Scientist: The target is bacteriophage Gp15 protein: MNPLYEKFPDYVEVRGKRCRIVTDFREWIKLVELLDDEGVPGRKKAELLLQWYIDCPEDTEEAIYKLGEFLAGNVLYPEPKKTDSSKSESEPVFSYTEDAGCIFAAFLEYYGIDLERVRYMHWWKFLILFEGLPEQAEIKQRMMYRKADLNSIKDKEERKRVKEIKKRVALHRKQGNVSDYEIGELFS

The starting design is a 68-residue minibinder: MDPLLEELFERFRRMFSFGPVNPNHAEKWMELIMIVRDGDFGDDDDDDDDDPETNDRYRRWLERRRRR

Predicted starting complex, target first:
Amino acid sequence: MNPLYEKFPDYVEVRGKRCRIVTDFREWIKLVELLDDEGVPGRKKAELLLQWYIDCPEDTEEAIYKLGEFLAGNVLYPEPKKTDSSKSESEPVFSYTEDAGCIFAAFLEYYGIDLERVRYMHWWKFLILFEGLPEQAEIKQRMMYRKADLNSIKDKEERKRVKEIKKRVALHRKQGNVSDYEIGELFS
Amino acid sequence: MDPLLEELFERFRRMFSFGPVNPNHAEKWMELIMIVRDGDFGDDDDDDDDDPETNDRYRRWLERRRRR
Repeated sequence: MNPLYEKFPDYVEVRGKRCRIVTDFREWIKLVELLDDEGVPGRKKAELLLQWYIDCPEDTEEAIYKLGEFLAGNVLYPEPKKTDSSKSESEPVFSYTEDAGCIFAAFLEYYGIDLERVRYMHWWKFLILFEGLPEQAEIKQRMMYRKADLNSIKDKEERKRVKEIKKRVALHRKQGNVSDYEIGELFS
Repeated sequence: MDPLLEELFERFRRMFSFGPVNPNHAEKWMELIMIVRDGDFGDDDDDDDDDPETNDRYRRWLERRRRR
């Protein structure tokens, strides 16, 4: 698709039928946080995910698949050739929960967009703007250092410097489970 | 192994290897698809008799979604 002149869809096609979905970026951030919430069993997640549909599809399996395609924004980016990263253990490189502040600040600083005041922004527009943030943006720096492979750095001083930065920006293991669910924490 | 299913999963892995997405989400999403395909959706594993903590977490997600 060409985002310069094509309108972003408010639907996905399930078995050749157009099924409308919610498209505001805030709803898709919530979807990501649901996906990461390990306190919700998979069958419950699947039930909740169908609530992103306005027009409830009949084929549930394809419906879930199409939400995943929409989440990734597949049509916005050229498909890569087959890569050999067939392992699904790739670590997360950012979190909408833990990095929320620096993402918010980046949109304001680099685009003049106050995400709190935005009435509506399509999820794919948010993705394009997020990807377009410059390398010096704090969130881009965090992602770069989180991805960095210490073993590929030959200089000892540089490796030590990068190791310290990786430690400072490291994501927490349960961040998605803690921020929005304080079940059992009635304490002050 | 279903060749169409394997092709869909490989495409799905590629979708999560680019852009502003977390790469680990490909596996999580594939697990959800397999749960739905295997017929465990909406039943099995004490879904109506889940412990009180799981039921509260599910209800909180329902309310959070409805806020906006």

How does it sit?

Colleague: Every structure and outcome here is computed, not measured. Binder helix 1 lies against target Tyr65 and Ala72, and the following loop reaches target Pro92 and Phe130. Helix 2 sets Trp29 into a hydrophobic patch around target Leu35, Ile64 and Leu67. Helix 3 covers target Leu48 and nearby charged residues.

Scientist: Binder loop residue Asn22 touches target Pro92 and hydrogen-bonds to the Val93 and Phe94 backbone; Asp50 has no steady partner. Does the N22S, D50L variant hold on as well as before?

Colleague: Yes, just as well in the prediction, so the start remains the reference. Ser22 keeps Pro92 but loses the hydrogen bonds, while Leu50 meets target Lys44. Those bonds may be dispensable, or offset by new contacts.

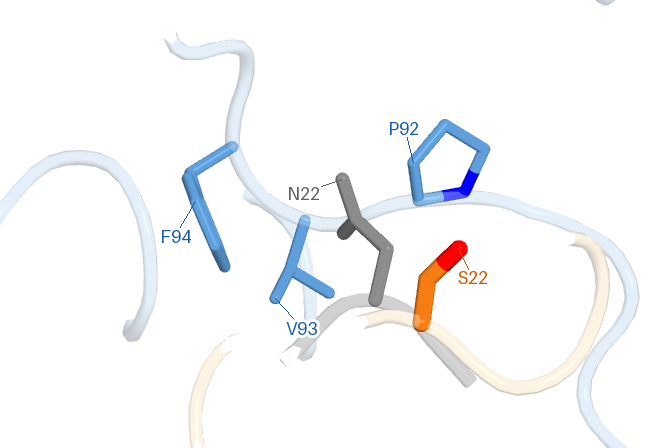
N22S by target Pro92, Val93 and Phe94, with the old side chain gray, the new orange and target residues blue. In every panel, a dashed line is a polar contact in that particular model; some don't hold up in repeat predictions, and the text doesn't count them.

Scientist: In helix 2, Pro23 grazes target Ser90 and Glu91, and Asn24 touches Pro92. Does P23N with N24Q bind more tightly?

Colleague: No; predicted binding is weaker, and both swaps are dropped. Gln24 retains Pro92, but Asn23 finds no partner and binder Asn22 loses its bond to target Val93. Proline's rigidity may have steadied the helix's beginning.

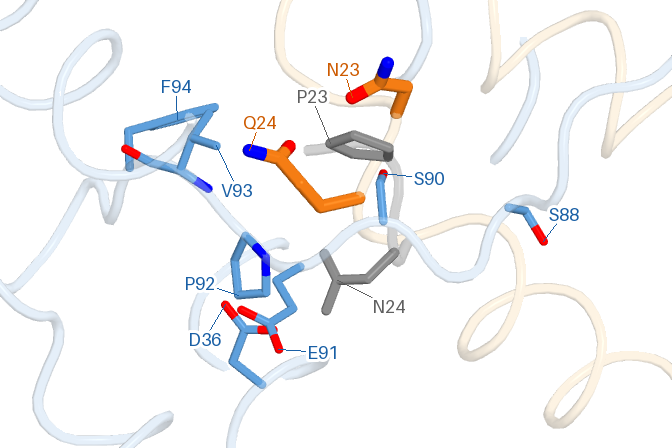
P23N and N24Q near target Ser90, Glu91 and Pro92.

Scientist: Binder loop residue Asp40 brushes target Arg43, and Arg60 in helix 3 meets target Ile183. What's the verdict on D40A with R60Q?

Colleague: Indifferent: no real predicted change, so neither stays. Ala40 still brushes Arg43, and Gln60 lets go of Ile183, suggesting that contact contributes little.

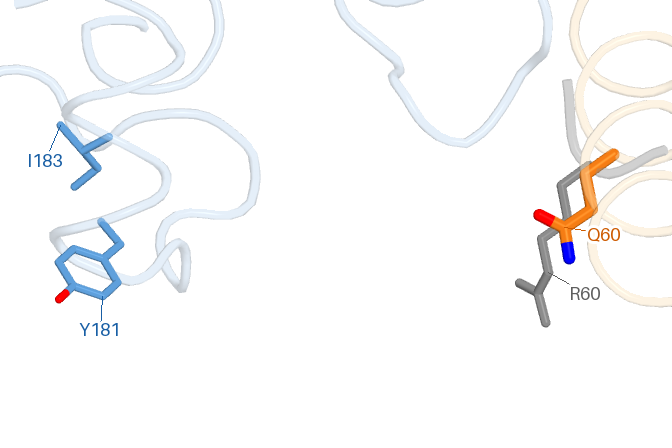
R60Q with target Tyr181 and Ile183.

Scientist: In helix 3, Tyr58 touches target Lys44 and Leu48 and hydrogen-bonds to Glu47; Leu62 also touches Leu48. Rate Y58F with L62N.

Colleague: Neutral, the model suggests; the reference stands. Phe58 keeps the same neighbours without the hydroxyl, and Asn62 trades Leu48 for a hydrogen bond to target Gln51. The ring may matter more than its hydroxyl.

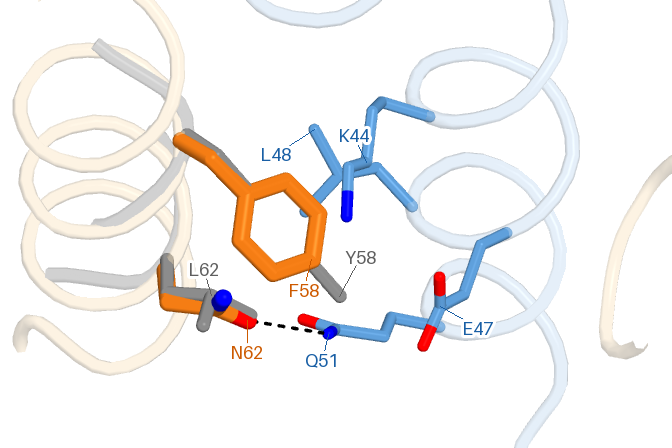
Y58F and L62N with target Lys44, Glu47, Leu48 and Gln51.

Scientist: Also in helix 3, Arg57 forms a salt bridge with target Asp37 and lies along Gly39 and Val40, while Glu53 is unengaged. Would ordering E53Q with R57E give me a better binder?

Colleague: No, a predicted equivalent, which isn't kept. Glu57 loses those contacts, as might be expected of an acid near Asp37. A new bridge from binder Asp46 to target Arg43 may compensate.

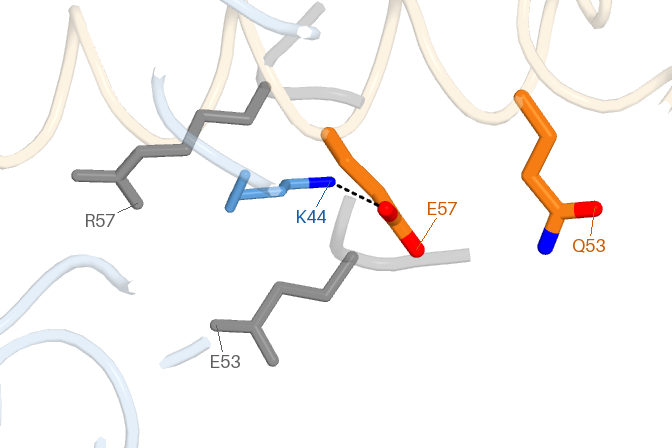
E53Q and R57E with target Lys44, the old binder laid onto the new pose.

Scientist: Binder loop residues Gly42 and Asp43 skim target Arg43, and Gly42 also skims Glu47. Does G42D with D43Y bring stronger binding?

Colleague: No; modelled binding matches the reference, which stays. Neither new side chain settles against the target, so this stretch seems peripheral.

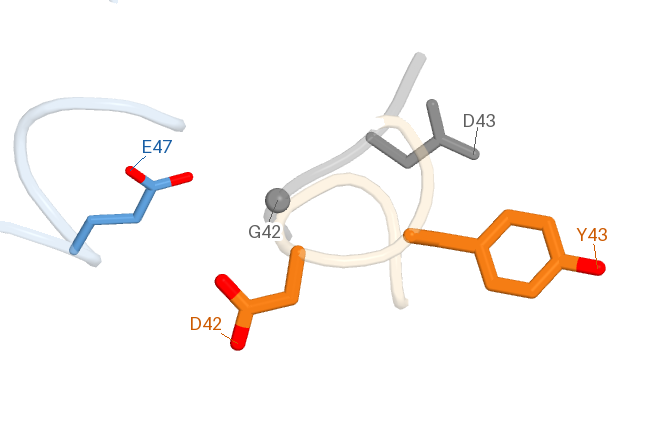
G42D and D43Y with target Glu47.

Scientist: Binder Trp29 touches target Leu31, Leu35, Leu49, Ile64, Leu67, Gly68 and Leu71, and hydrogen-bonds to the Ile64 backbone. Arg57 pairs with target Asp37. Does the W29M, R57H variant still hold on as well?

Colleague: Yes, and even better by prediction; it becomes the reference. Met29 nestles among Leu35, Leu49, Ile64 and Leu67, while His57 only grazes Asp37. Binder Phe16 gains target Gly68, and His25 gains target Val32. Flexible methionine may let its neighbours settle closer, though neither swap is tested alone.

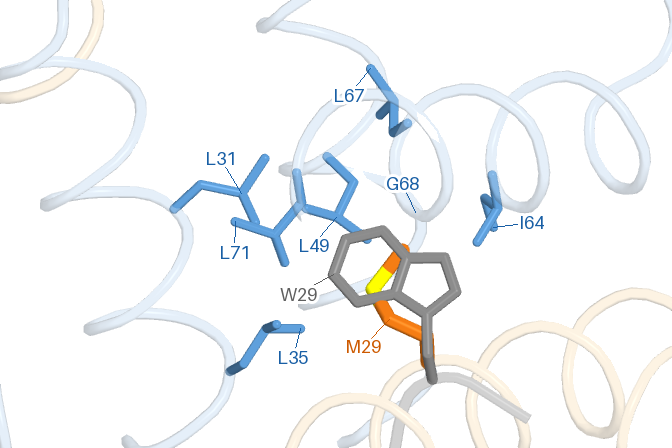
W29M among target Leu35, Leu49, Ile64 and Leu67.

Scientist: In helix 1, Leu8 and Phe12 rest against target Tyr65, with Phe12 also on Gly68. Does L8M with F12R bind more tightly?

Colleague: No, computed binding is essentially unchanged, and neither is kept. Both positions disengage, but binder Arg11 gains salt bridges to target Glu61 and Glu62, perhaps balancing the lost packing.

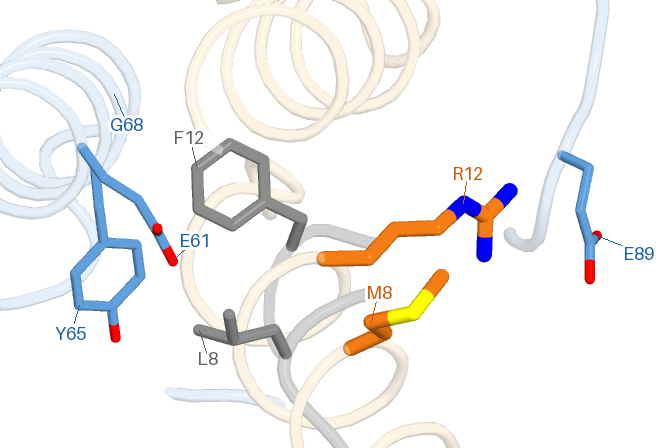
L8M and F12R near target Glu61, Tyr65 and Gly68.

Scientist: Binder Asn22 bonds to the target's Val93 and Phe94 backbone, and Met29 occupies the hydrophobic patch. What's the verdict on N22S with M29Q?

Colleague: Unfavorable: far weaker predicted binding, so it is discarded. Ser22 has no lasting contact, and Gln29 touches target Leu35 and Gly68 but loses Leu49, Ile64 and Leu67. Since N22S is tolerated in the earlier pairing, the likelier cause is a polar amide among oily side chains.

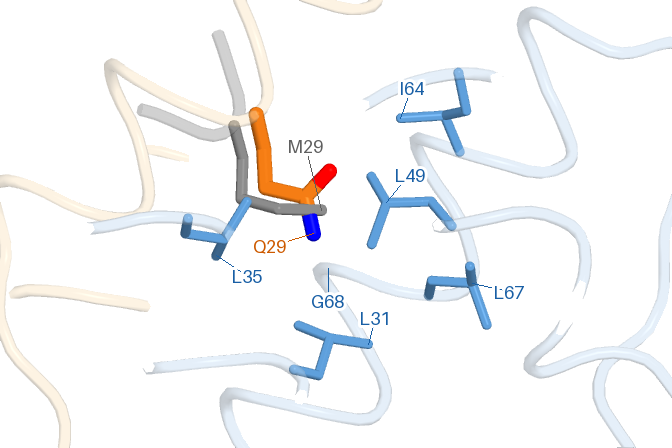
M29Q among target Leu35, Leu49, Ile64, Leu67 and Gly68.

Scientist: Binder loop residue Ser17 grazes target Pro80. His25, in helix 2, touches target Val32 and Leu35 and hydrogen-bonds to Asp36. Rate S17Y with H25G.

Colleague: Very harmful, the model predicts; the reference stands. Tyr17 merely brushes target Asp84 and Lys87, and Gly25 loses all the histidine's contacts. Glycine may also loosen the helix, although the tyrosine could share the blame.

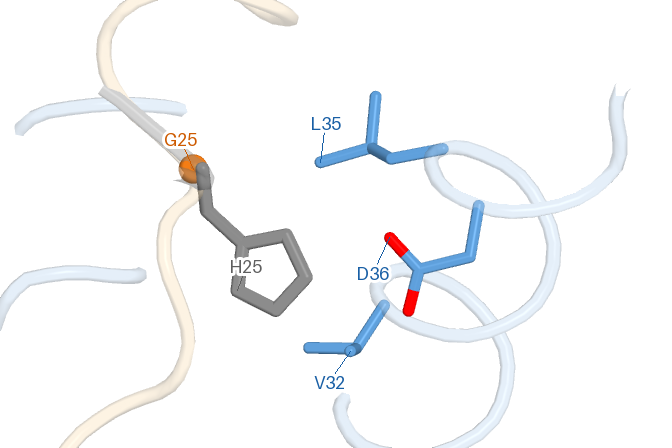
H25G with target Val32, Leu35 and Asp36.

Scientist: Binder Asp43 skims target Arg43, and Tyr58 now leans on target Leu48. Would ordering D43E with Y58W give me a better binder?

Colleague: No, an equivalent one is expected, so neither carries forward. Glu43 is unengaged, while Trp58 spreads over target Val40, Lys44 and Leu48. Extra ring area apparently adds little here.

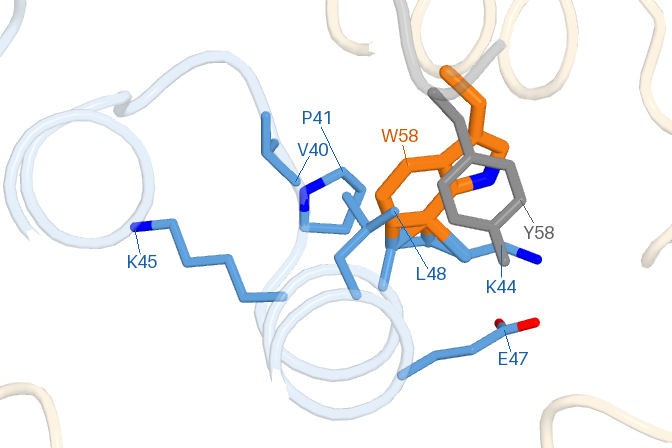
Y58W with target Val40, Lys44 and Leu48.

Scientist: In the binder's loops, Val21 touches target Ala72, and Gly42 now has no steady partner. Does V21Y with G42Q bring stronger binding?

Colleague: No, predicted binding weakens, and both are dropped. Gln42 stays free. Tyr21 reaches target Leu127 and bonds to the Leu71 and Ala72 backbone, but binder Phe16, Pro20 and His25 lose target Gly68, Tyr77 and Leu35, respectively. The bulky ring may displace its neighbours.

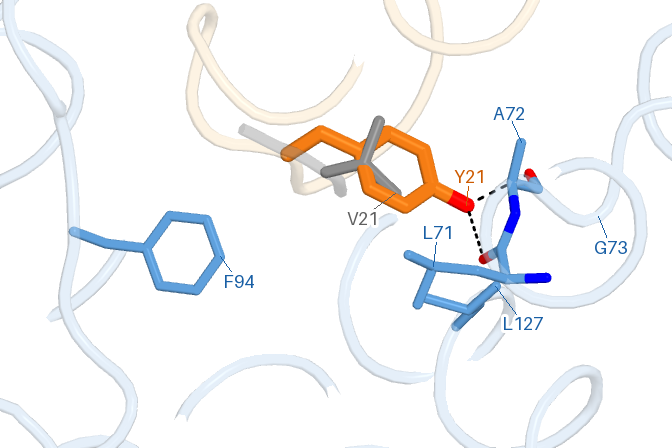
V21Y with target Leu71, Ala72 and Leu127.

Scientist: Binder Leu8 touches target Tyr65, and Ile33 in helix 2 touches target Glu61, Ile64 and Tyr65. Does the L8Y, I33M variant hold on as well as before?

Colleague: Yes, and better in the prediction, making it the new reference. Both keep their partners. Binder Met15 gains Tyr65, and Met29 trades target Leu49 for Gly68. A ring and a flexible chain may fit around Tyr65 more snugly, but their contributions can't be separated.

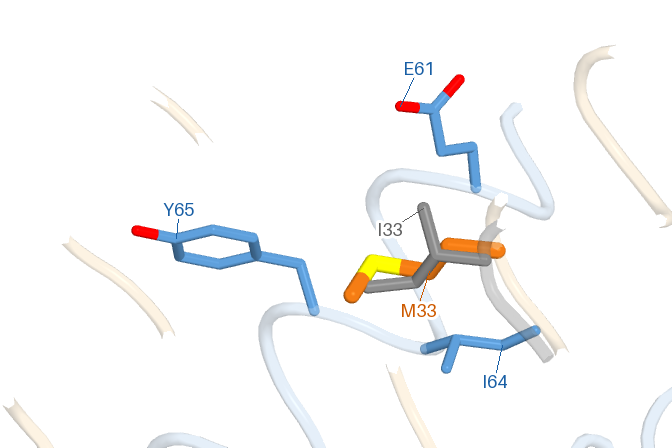
I33M with target Glu61, Ile64 and Tyr65.

Scientist: In helix 3, Thr54 is currently unengaged. Arg65 pairs with target Glu27, has hydrogen bonds with Lys30 and Gln51, and touches Trp52. Does T54A with R65L bind more tightly?

Colleague: Yes, it is predicted to bind more tightly, and both join the reference. Ala54 meets target Pro41, while Leu65 lies against Gln51 and Trp52 without the polar links. Binder Tyr8 and the Asp40 backbone gain hydrogen bonds to target Glu61 and Arg43, respectively. Nonpolar, helix-friendly residues may seat this helix better, though either swap could be responsible.

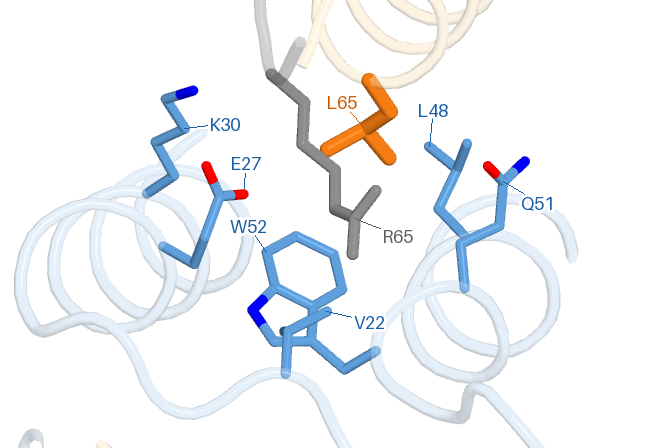
R65L with target Glu27, Lys30, Gln51 and Trp52.

Scientist: Binder Asp40 has that backbone bond to target Arg43, which Gly42 grazes. What's the verdict on D40E with G42D?

Colleague: Indifferent: no real computed change, so the reference stays. Neither new residue holds Arg43, suggesting the bond matters little.

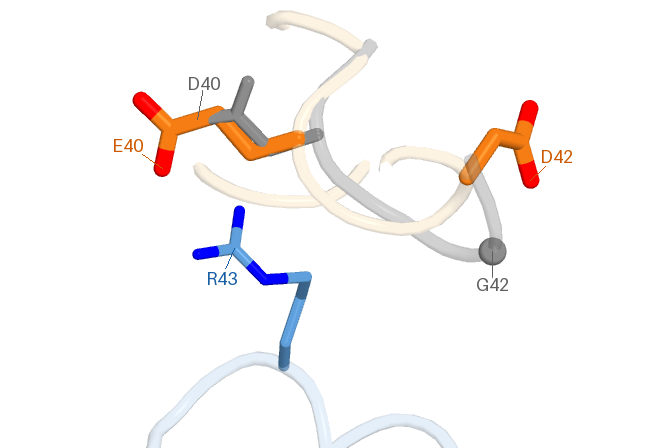
D40E and G42D with target Arg43.

Scientist: Which design is best overall?

Colleague: The one carrying L8Y, W29M, I33M, T54A, R57H and R65L. Its interface is confidently modelled, and its predicted binding is far better than the start's: MDPLLEEYFERFRRMFSFGPVNPNHAEKMMELMMIVRDGDFGDDDDDDDDDPEANDHYRRWLERLRRR

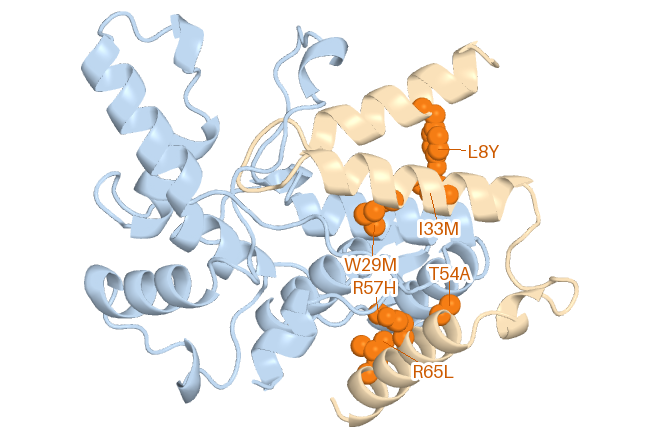
The final complex, with the target pale blue, the binder pale orange and side chains that differ from the start as orange spheres.

Scientist: So what does this target want from a binder?

Colleague: The predictions favor a snug hydrophobic centre, though paired swaps leave individual credit uncertain. On helix 2, that means flexible Met29 against target Leu35, Ile64 and Leu67, Met33 beside target Tyr65, and His25 bonding to target Asp36. Helix 1 adds Tyr8, Met15 and Phe16 along the target surface from Tyr65 to Ala72. On helix 3, they favor aromatic residues at 58 and 61 over target Leu48, small Ala54 by target Pro41 and nonpolar Leu65 by target Trp52. His57 ends up bonded to target Asp37, where a salt bridge appears unnecessary.

In the binder, they argue against a polar amide at 29 or glycine at 25 and, more tentatively, against bulk at 21 or replacing Pro23 and Asn24 together. Swaps at loop positions 40, 42 and 43 show no predicted gain.